# Design review: a nanobody against a 4Fe-4S ferredoxin-type protein

Target, a 4Fe-4S ferredoxin-type domain-containing protein: MRVDGTFIGVQVDDAAAQDGAIAAKLTEVCPVDIFADAGGTVQVVEGNVDECVLCRLCMDATPAGTVTILKLYDDEATLA

Starting nanobody: QVQLVESGGGLVQAGGSLRLSCAASGFTSIIHLMAWYRQAPGKEREWVAAILVSRDRERYADSVKGRFTISRDNAKNTVYLQMNSLKPEDTAVYYCNVNAGDDHLHPEYYWGQGTQVTVSA

Computed backbone of the complex, before any changes:
Amino acid sequence: MRVDGTFIGVQVDDAAAQDGAIAAKLTEVCPVDIFADAGGTVQVVEGNVDECVLCRLCMDATPAGTVTILKLYDDEATLA
Amino acid sequence: QVQLVESGGGLVQAGGSLRLSCAASGFTSIIHLMAWYRQAPGKEREWVAAILVSRDRERYADSVKGRFTISRDNAKNTVYLQMNSLKPEDTAVYYCNVNAGDDHLHPEYYWGQGTQVTVSA
Repeated sequence: MRVDGTFIGVQVDDAAAQDGAIAAKLTEVCPVDIFADAGGTVQVVEGNVDECVLCRLCMDATPAGTVTILKLYDDEATLA
Repeated sequence: QVQLVESGGGLVQAGGSLRLSCAASGFTSIIHLMAWYRQAPGKEREWVAAILVSRDRERYADSVKGRFTISRDNAKNTVYLQMNSLKPEDTAVYYCNVNAGDDHLHPEYYWGQGTQVTVSA
């Protein structure tokens, strides 16, 4: 799944987005509440996406490839 | 010049407590987030706790919830990690991390040199 704000794109692996443990973890770690747990699935809260502070917590707390953060203002470069 | 100086590490018995400090100085841009990471021998660095400065919002890794508390002193640009009920698996070098920039979309990432925490059985 992918949800874009004006400046930030948030991508979650489709299979991981259906994993209740991933939904809970992402909801827990994001300090600006980009993620929510929608009945055991990942919800990306579009209104909060541009609040991202590029902290890497969502990426660091989940398996590699689970979450990708894109800088739309930088030709969709991924947050390394 | 930017400096992050960690202190408060040491040797403690299981069940004990330590308080880590990270003094941030020389910043001319806005600090957005302050965090603690740790790295045990032979393991990858892992995130421990973070605080979002604009909202004083704390986040914790599952392994430390209920035992560790992150806090900060606004006036001193200092972040703290109160570590209670320490376990041998908490043994690691603890690193301070700061995300700062003129806006939140272009942060620079700063790391301290680390402070050793050793928890004996």

Residues are numbered sequentially along each chain, not by an antibody scheme. Nothing here has been assayed: every structure and every effect on binding is a model's prediction.

The site centers on two stretches of the target, K25 to D33 and D50 to A61, with F7, I8 and Y73 alongside. It mixes loops and helices, offering hydrophobic side chains, exposed backbone and several acidic groups. The starting nanobody meets it with all three CDRs and part of its framework, and serves as the current lead until a variant improves on it.

## 1. R59K

Binder R59, in CDR2, hydrogen-bonds to the backbone of target E28 and C30, rests on V29 and P31, and forms a salt bridge with D33. Carrying R59K, the binder is predicted to be about unchanged in binding. Lysine keeps the salt bridge, lies against target C30 and P31, and bonds to the T27 backbone instead, so it appears to be a fair substitute. The current lead stays.

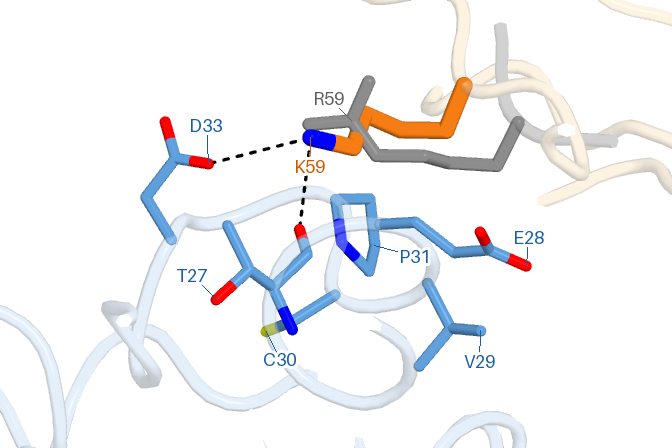
R59K near target T27 to P31 and D33, with the old side chain in gray, the new one in orange and target residues in blue. Throughout, dashed lines are the polar contacts of just the one model drawn; the text goes by what most predictions agree on, which may be fewer bonds.

## 2. L33F and L105P

Binder L33, in CDR1, touches target C55. Binder L105, in CDR3, lies against target F7, I8 and Y73, and its backbone hydrogen-bonds to Y73. Under L33F and L105P, predicted binding is far worse. No reliable pose emerges, so there are no new contacts to read. Phenylalanine may crowd the interface and proline may distort CDR3, but the two cannot be separated. Both are dropped.

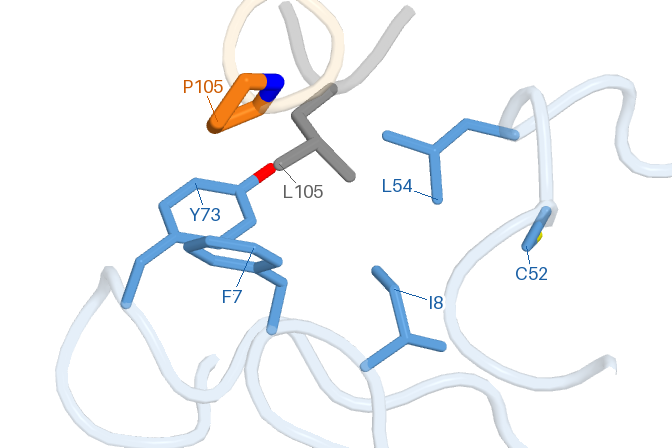
L105P with target F7, I8, C52, L54 and Y73.

## 3. N99V

Binder N99, in CDR3, only grazes target V53, L54 and C55. Once N99V is introduced, the modelled interaction strengthens. Valine settles against target C55, and binder Y37 adds packing against target D60. A small nonpolar side chain probably suits this hydrophobic stretch better than an amide, which is costly to bury without hydrogen-bond partners. This variant becomes the current lead.

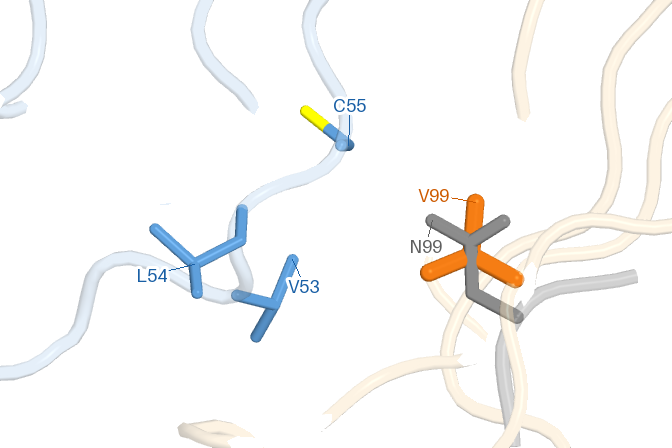
N99V with target V53, L54 and C55.

## 4. L33N and L52V

Binder L33 contacts target C55, while binder L52, in CDR2, covers target P31 and V53. The predicted effect of L33N with L52V on binding is severely detrimental, and the model finds no dependable pose. One mutation puts a polar group on a hydrophobic surface and the other shortens a hydrophobic contact; either could be responsible. Neither is kept.

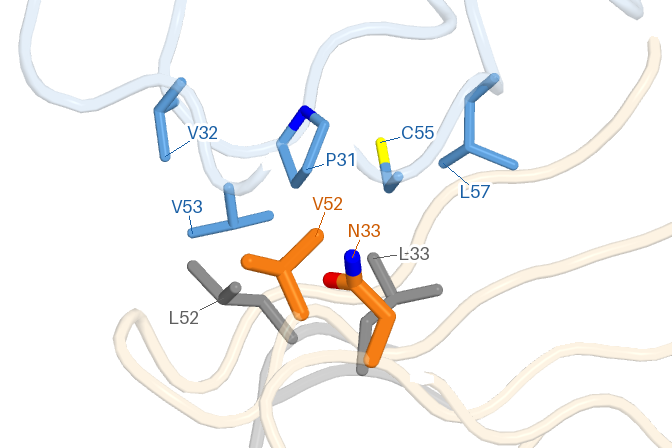
L52V and L33N, with the variant laid onto the earlier design's pose, near target P31, V32, V53, C55 and L57.

## 5. L105T

Binder L105 spans target F7, I8 and Y73. Should the binder carry L105T, its affinity for the target is expected to fall. Threonine keeps target F7 and Y73, including the backbone hydrogen bond, but no longer reaches I8. A shorter, more polar side chain likely covers this patch less well. Leucine stays.

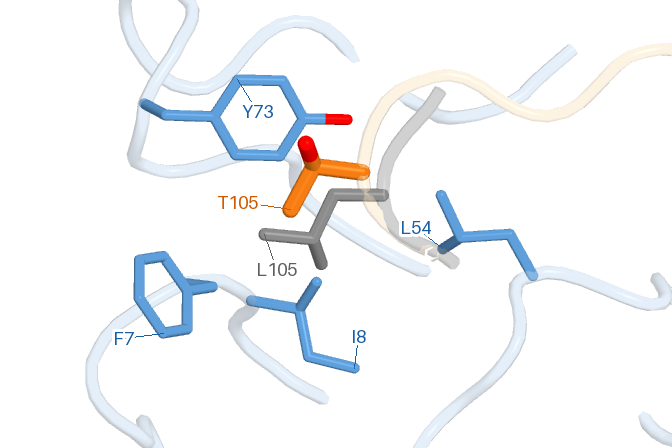
L105T with target F7, I8, L54 and Y73.

## 6. L105G

This mutation removes the side chain with which binder L105 touches target F7, I8 and Y73. The L105G variant is predicted to leave the binder far less able to bind. Only the backbone bond to target Y73 survives at this position, and binder H104 and H106 lose their packing on target V53 and Y73. The leucine seems both to bury surface and to steady its loop, which flexible glycine cannot do. The current lead stands.

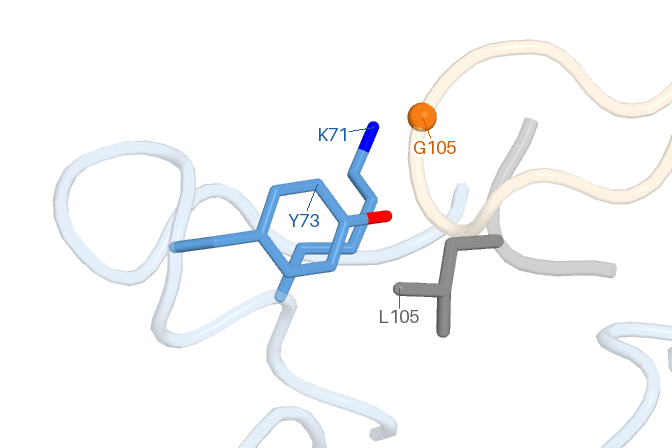
L105G, with the old binder laid onto the new pose, near target K71 and Y73.

## 7. R59W and L105I

Binder R59 runs along target E28 to P31 and pairs with D33; binder L105 sits on the target's F7, I8 and Y73 patch. Carrying R59W and L105I, the binder is impaired in predicted binding relative to the current lead. Tryptophan contacts target V29, P31 and L57 and bonds to the V29 backbone, but gives up the D33 salt bridge. Binder K65 also loses its bridge to target E28. Isoleucine, like threonine, branches close to the backbone and misses target I8. Either mutation could explain the decline, and both are discarded.

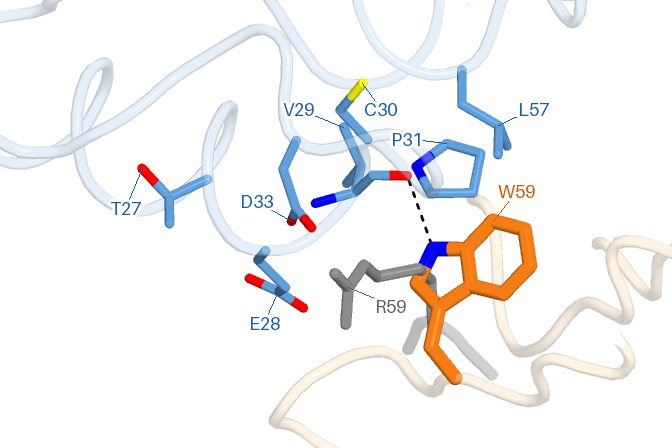
R59W with target T27 to P31, D33 and L57.

## 8. R59P and H104R

Binder R59 holds the backbone of target E28 and C30 and the charge of D33. Binder H104, in CDR3, bonds to the target D50 backbone and leans on V53. Under R59P and H104R, computed binding is better.

Proline gives up the polar contacts and rests on target E28 and V29, while binder R57 picks up backbone bonds to target T27 and E28 and loses one to P31. R104 keeps the histidine's contacts and adds a bond to the target C52 backbone. Proline may stiffen CDR2 and make room for R57, though this variant alone cannot assign the credit. Both mutations join the current lead.

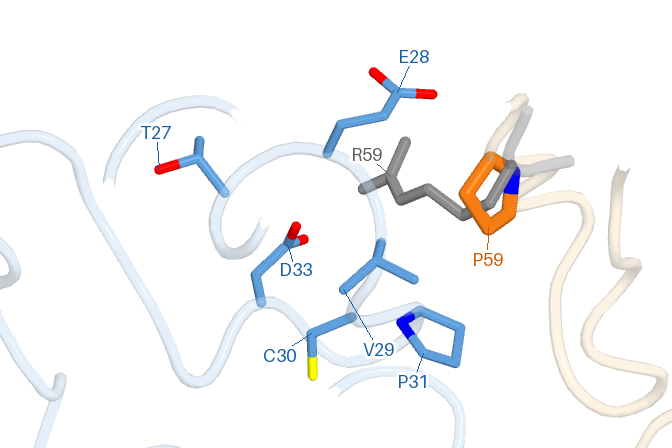
R59P with target T27 to P31 and D33.

## 9. P59A and R104Q

Binder P59 rests on target E28 and V29, and binder R104 bonds to the backbone of target D50 and C52 while touching V53. Once P59A and R104Q are introduced, the predicted interaction weakens sharply. Glutamine reproduces the arginine's contacts, but alanine hardly reaches the target, and binder R57 and Y60 lose their bonds to target T27 and E28. That points toward position 59, although the lost charge at 104 is not excluded. Neither mutation is kept.

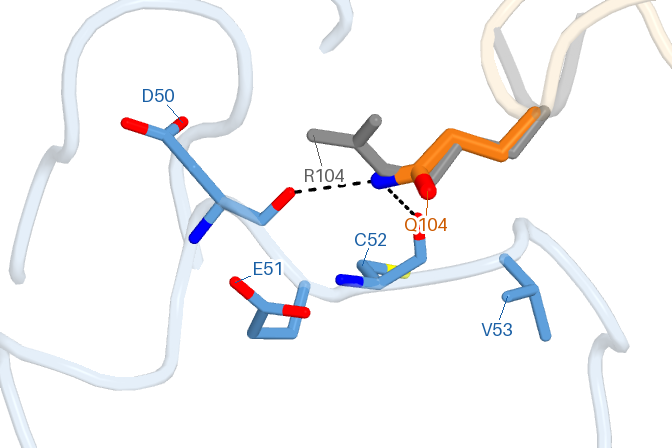
R104Q with target D50, E51, C52 and V53.

## 10. L33V

In the current lead, binder L33 touches target P31, C55 and L57. The modelled effect of L33V on binding is favorable. Valine keeps all three partners, and new packing appears nearby: binder H32 on target V53, binder W47 on target D60 and binder L52 on target V29. A few other contacts lapse, including binder H106 on target Y73. The smaller side chain may let the surfaces seat more closely. L33V is carried forward.

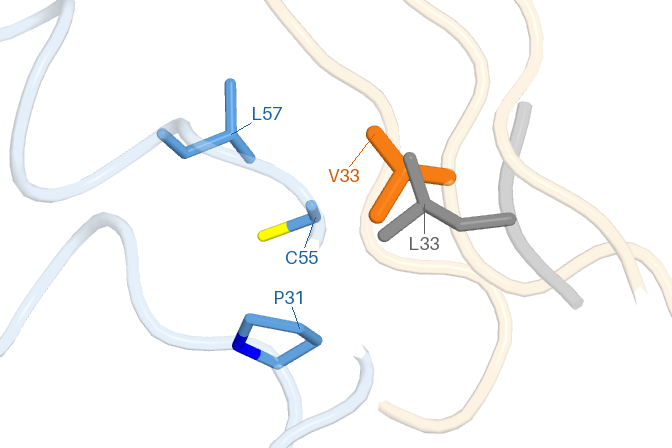
L33V with target P31, C55 and L57.

## 11. L105M and Y109K

Binder L105 covers target F7, I8 and Y73, and binder Y109, also in CDR3, hydrogen-bonds to the target L54 backbone. Should the binder carry L105M and Y109K, its predicted affinity falls. Lysine preserves the bond to target L54, and binder R104 gains a salt bridge with target E51. Methionine, however, loses both target I8 and the backbone bond to Y73. That is a plausible cause, though losing the tyrosine ring may also matter. The pair is set aside.

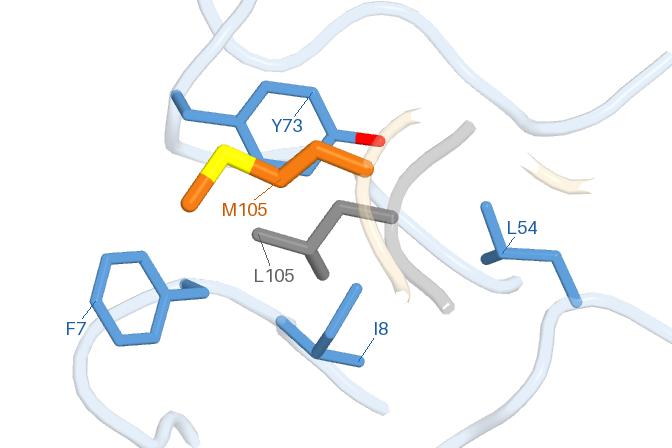
L105M with target F7, I8, L54 and Y73.

## 12. L52P and L105P

Binder L52 now lies over target V29 and P31, and binder L105 holds its usual patch of target F7, I8 and Y73. The variant with L52P and L105P is expected to be much less able to bind. P52 retains only target P31, and P105 only target Y73. Binder R104 shifts from target D50 and V53 toward E51. Both prolines shed hydrophobic contact and may bend their loops unfavorably, so the blame cannot be divided. Both leucines stay.

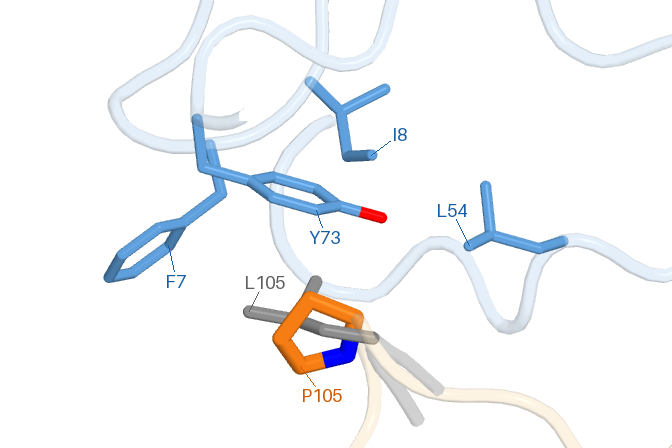
L105P with target F7, I8, L54 and Y73.

## 13. V33L and P107I

Binder V33 contacts target P31, C55 and L57, and binder P107, in CDR3, rests on target L54. Carrying V33L and P107I, the binder is heavily impaired in modelled binding. L33 misses target P31, I107 moves from target L54 to V53, and binder R104 loses its packing on target E51 and V53. Undoing L33V probably costs something, and removing the proline may rearrange CDR3 as well. The current lead is retained.

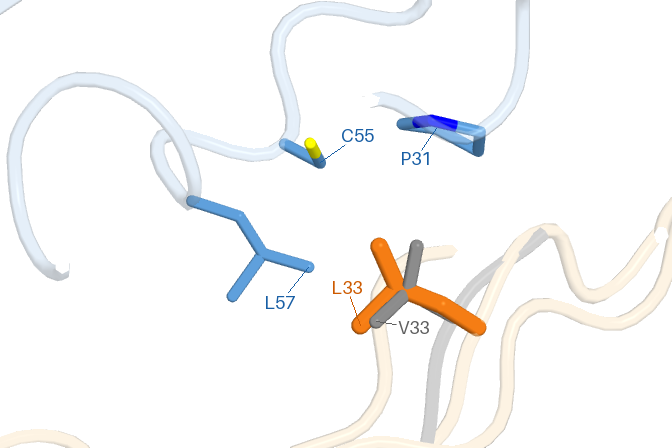
V33L with target P31, C55 and L57.

## 14. V99L

Binder V99 sits against target C55. Under V99L, binding is predicted to be worse. Leucine reaches target V53 as well as C55, but binder V33 loses its own contact with C55. The two binder positions seem to share a tight space, where extra bulk displaces a neighbor. Valine stays.

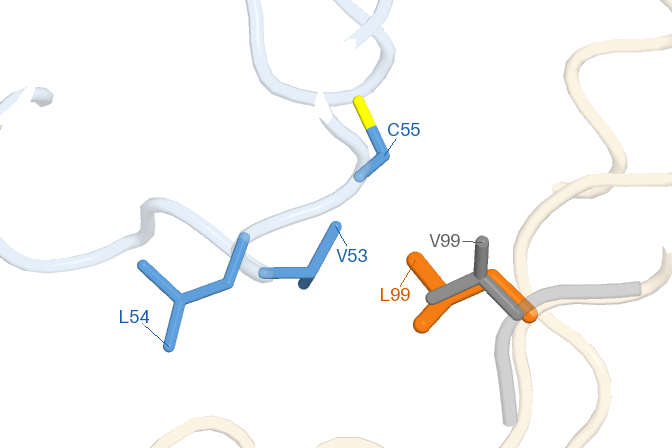
V99L with target V53, L54 and C55.

## 15. P107V

Binder P107 lies against target L54. Once P107V is introduced, the computed interaction weakens. Valine touches the same residue and nothing else shifts, so the contacts do not explain the result. Proline's ring may help hold CDR3 in shape, which would also fit the P107I variant. Proline is kept.

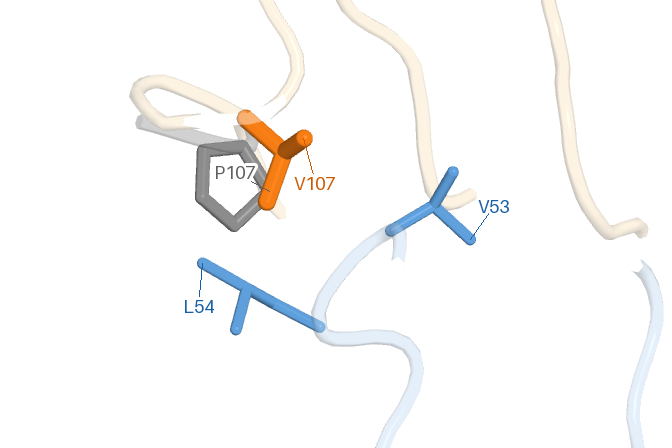
P107V with target V53 and L54.

## 16. S54L

Binder S54, in CDR2, hydrogen-bonds to the backbone of target P31. The predicted effect of S54L on binding is roughly neutral. Leucine makes no lasting contact with the target, so the serine's bond appears to contribute little, perhaps because binder R55 bonds to the same backbone. The current lead keeps serine.

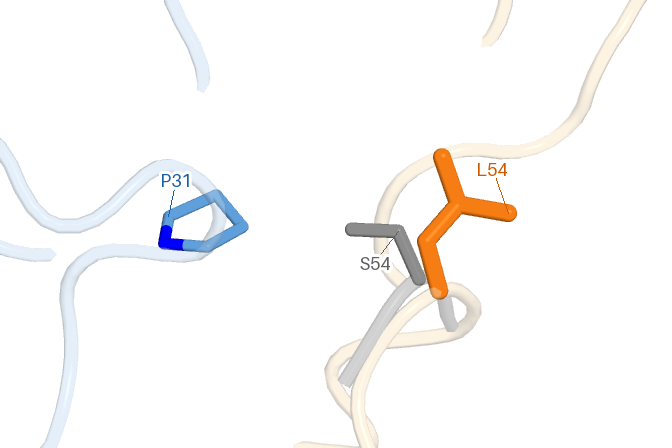
S54L with target P31.

## 17. R104H

Binder R104 bonds to the target D50 backbone and lies along E51 and V53. Should the binder carry R104H, its affinity is expected to hold about steady. Histidine makes the same contacts, and binder H106 regains target Y73. Arginine therefore seems dispensable, which suggests that R59P supplied most of the gain in variant 8, although the background now includes V33. The current lead keeps R104.

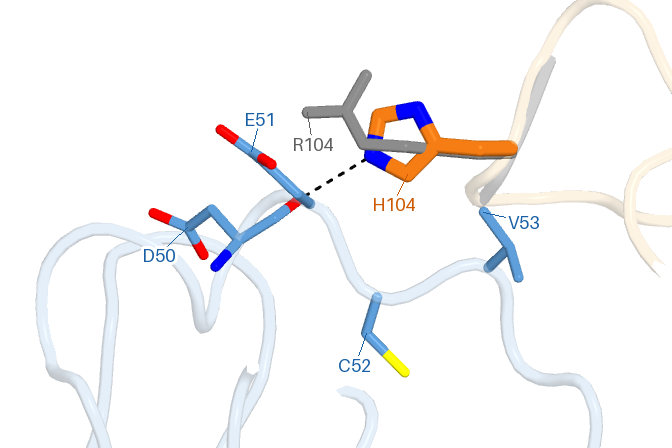
R104H with target D50, E51, C52 and V53.

## The resulting design

The best design is variant 10, which carries L33V, R59P, N99V and H104R. Its predicted binding is far better than that of the starting nanobody, and its interface is modelled with confidence.

Final nanobody: QVQLVESGGGLVQAGGSLRLSCAASGFTSIIHVMAWYRQAPGKEREWVAAILVSRDREPYADSVKGRFTISRDNAKNTVYLQMNSLKPEDTAVYYCNVVAGDDRLHPEYYWGQGTQVTVSA

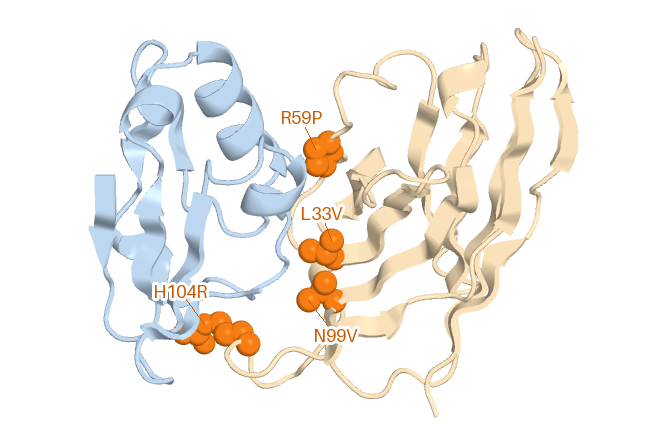
The whole final complex, with the target in pale blue, the binder in pale orange and the side chains that differ from the start as orange spheres.

## What this target wants from a binder

The predictions favor compact hydrophobic side chains around target C55. Valine does better than leucine at both binder 33 and 99, and better than asparagine at 99. On the target's F7, I8 and Y73 patch they favor leucine at binder 105: no replacement is seen to reach I8, and every variant that changes it fares worse.

Proline is favored at binder 107, against target L54, and apparently at 59, against target E28 and V29. Binder 104 accepts arginine or histidine, each bonding to the target D50 backbone, and binder 54 tolerates leucine as well as serine.

Binder R55 and R57 pair with target D33, binder K65 with target E28, and binder D62 with target K25, while binder Y37 and W47 meet the target around D60. These positions are never mutated, so their individual worth is unknown.

The predictions argue against extra bulk beside target C55, against trimming binder L105 and against replacing binder P107. Binder L52 is best left alone too, though it is only changed alongside other mutations.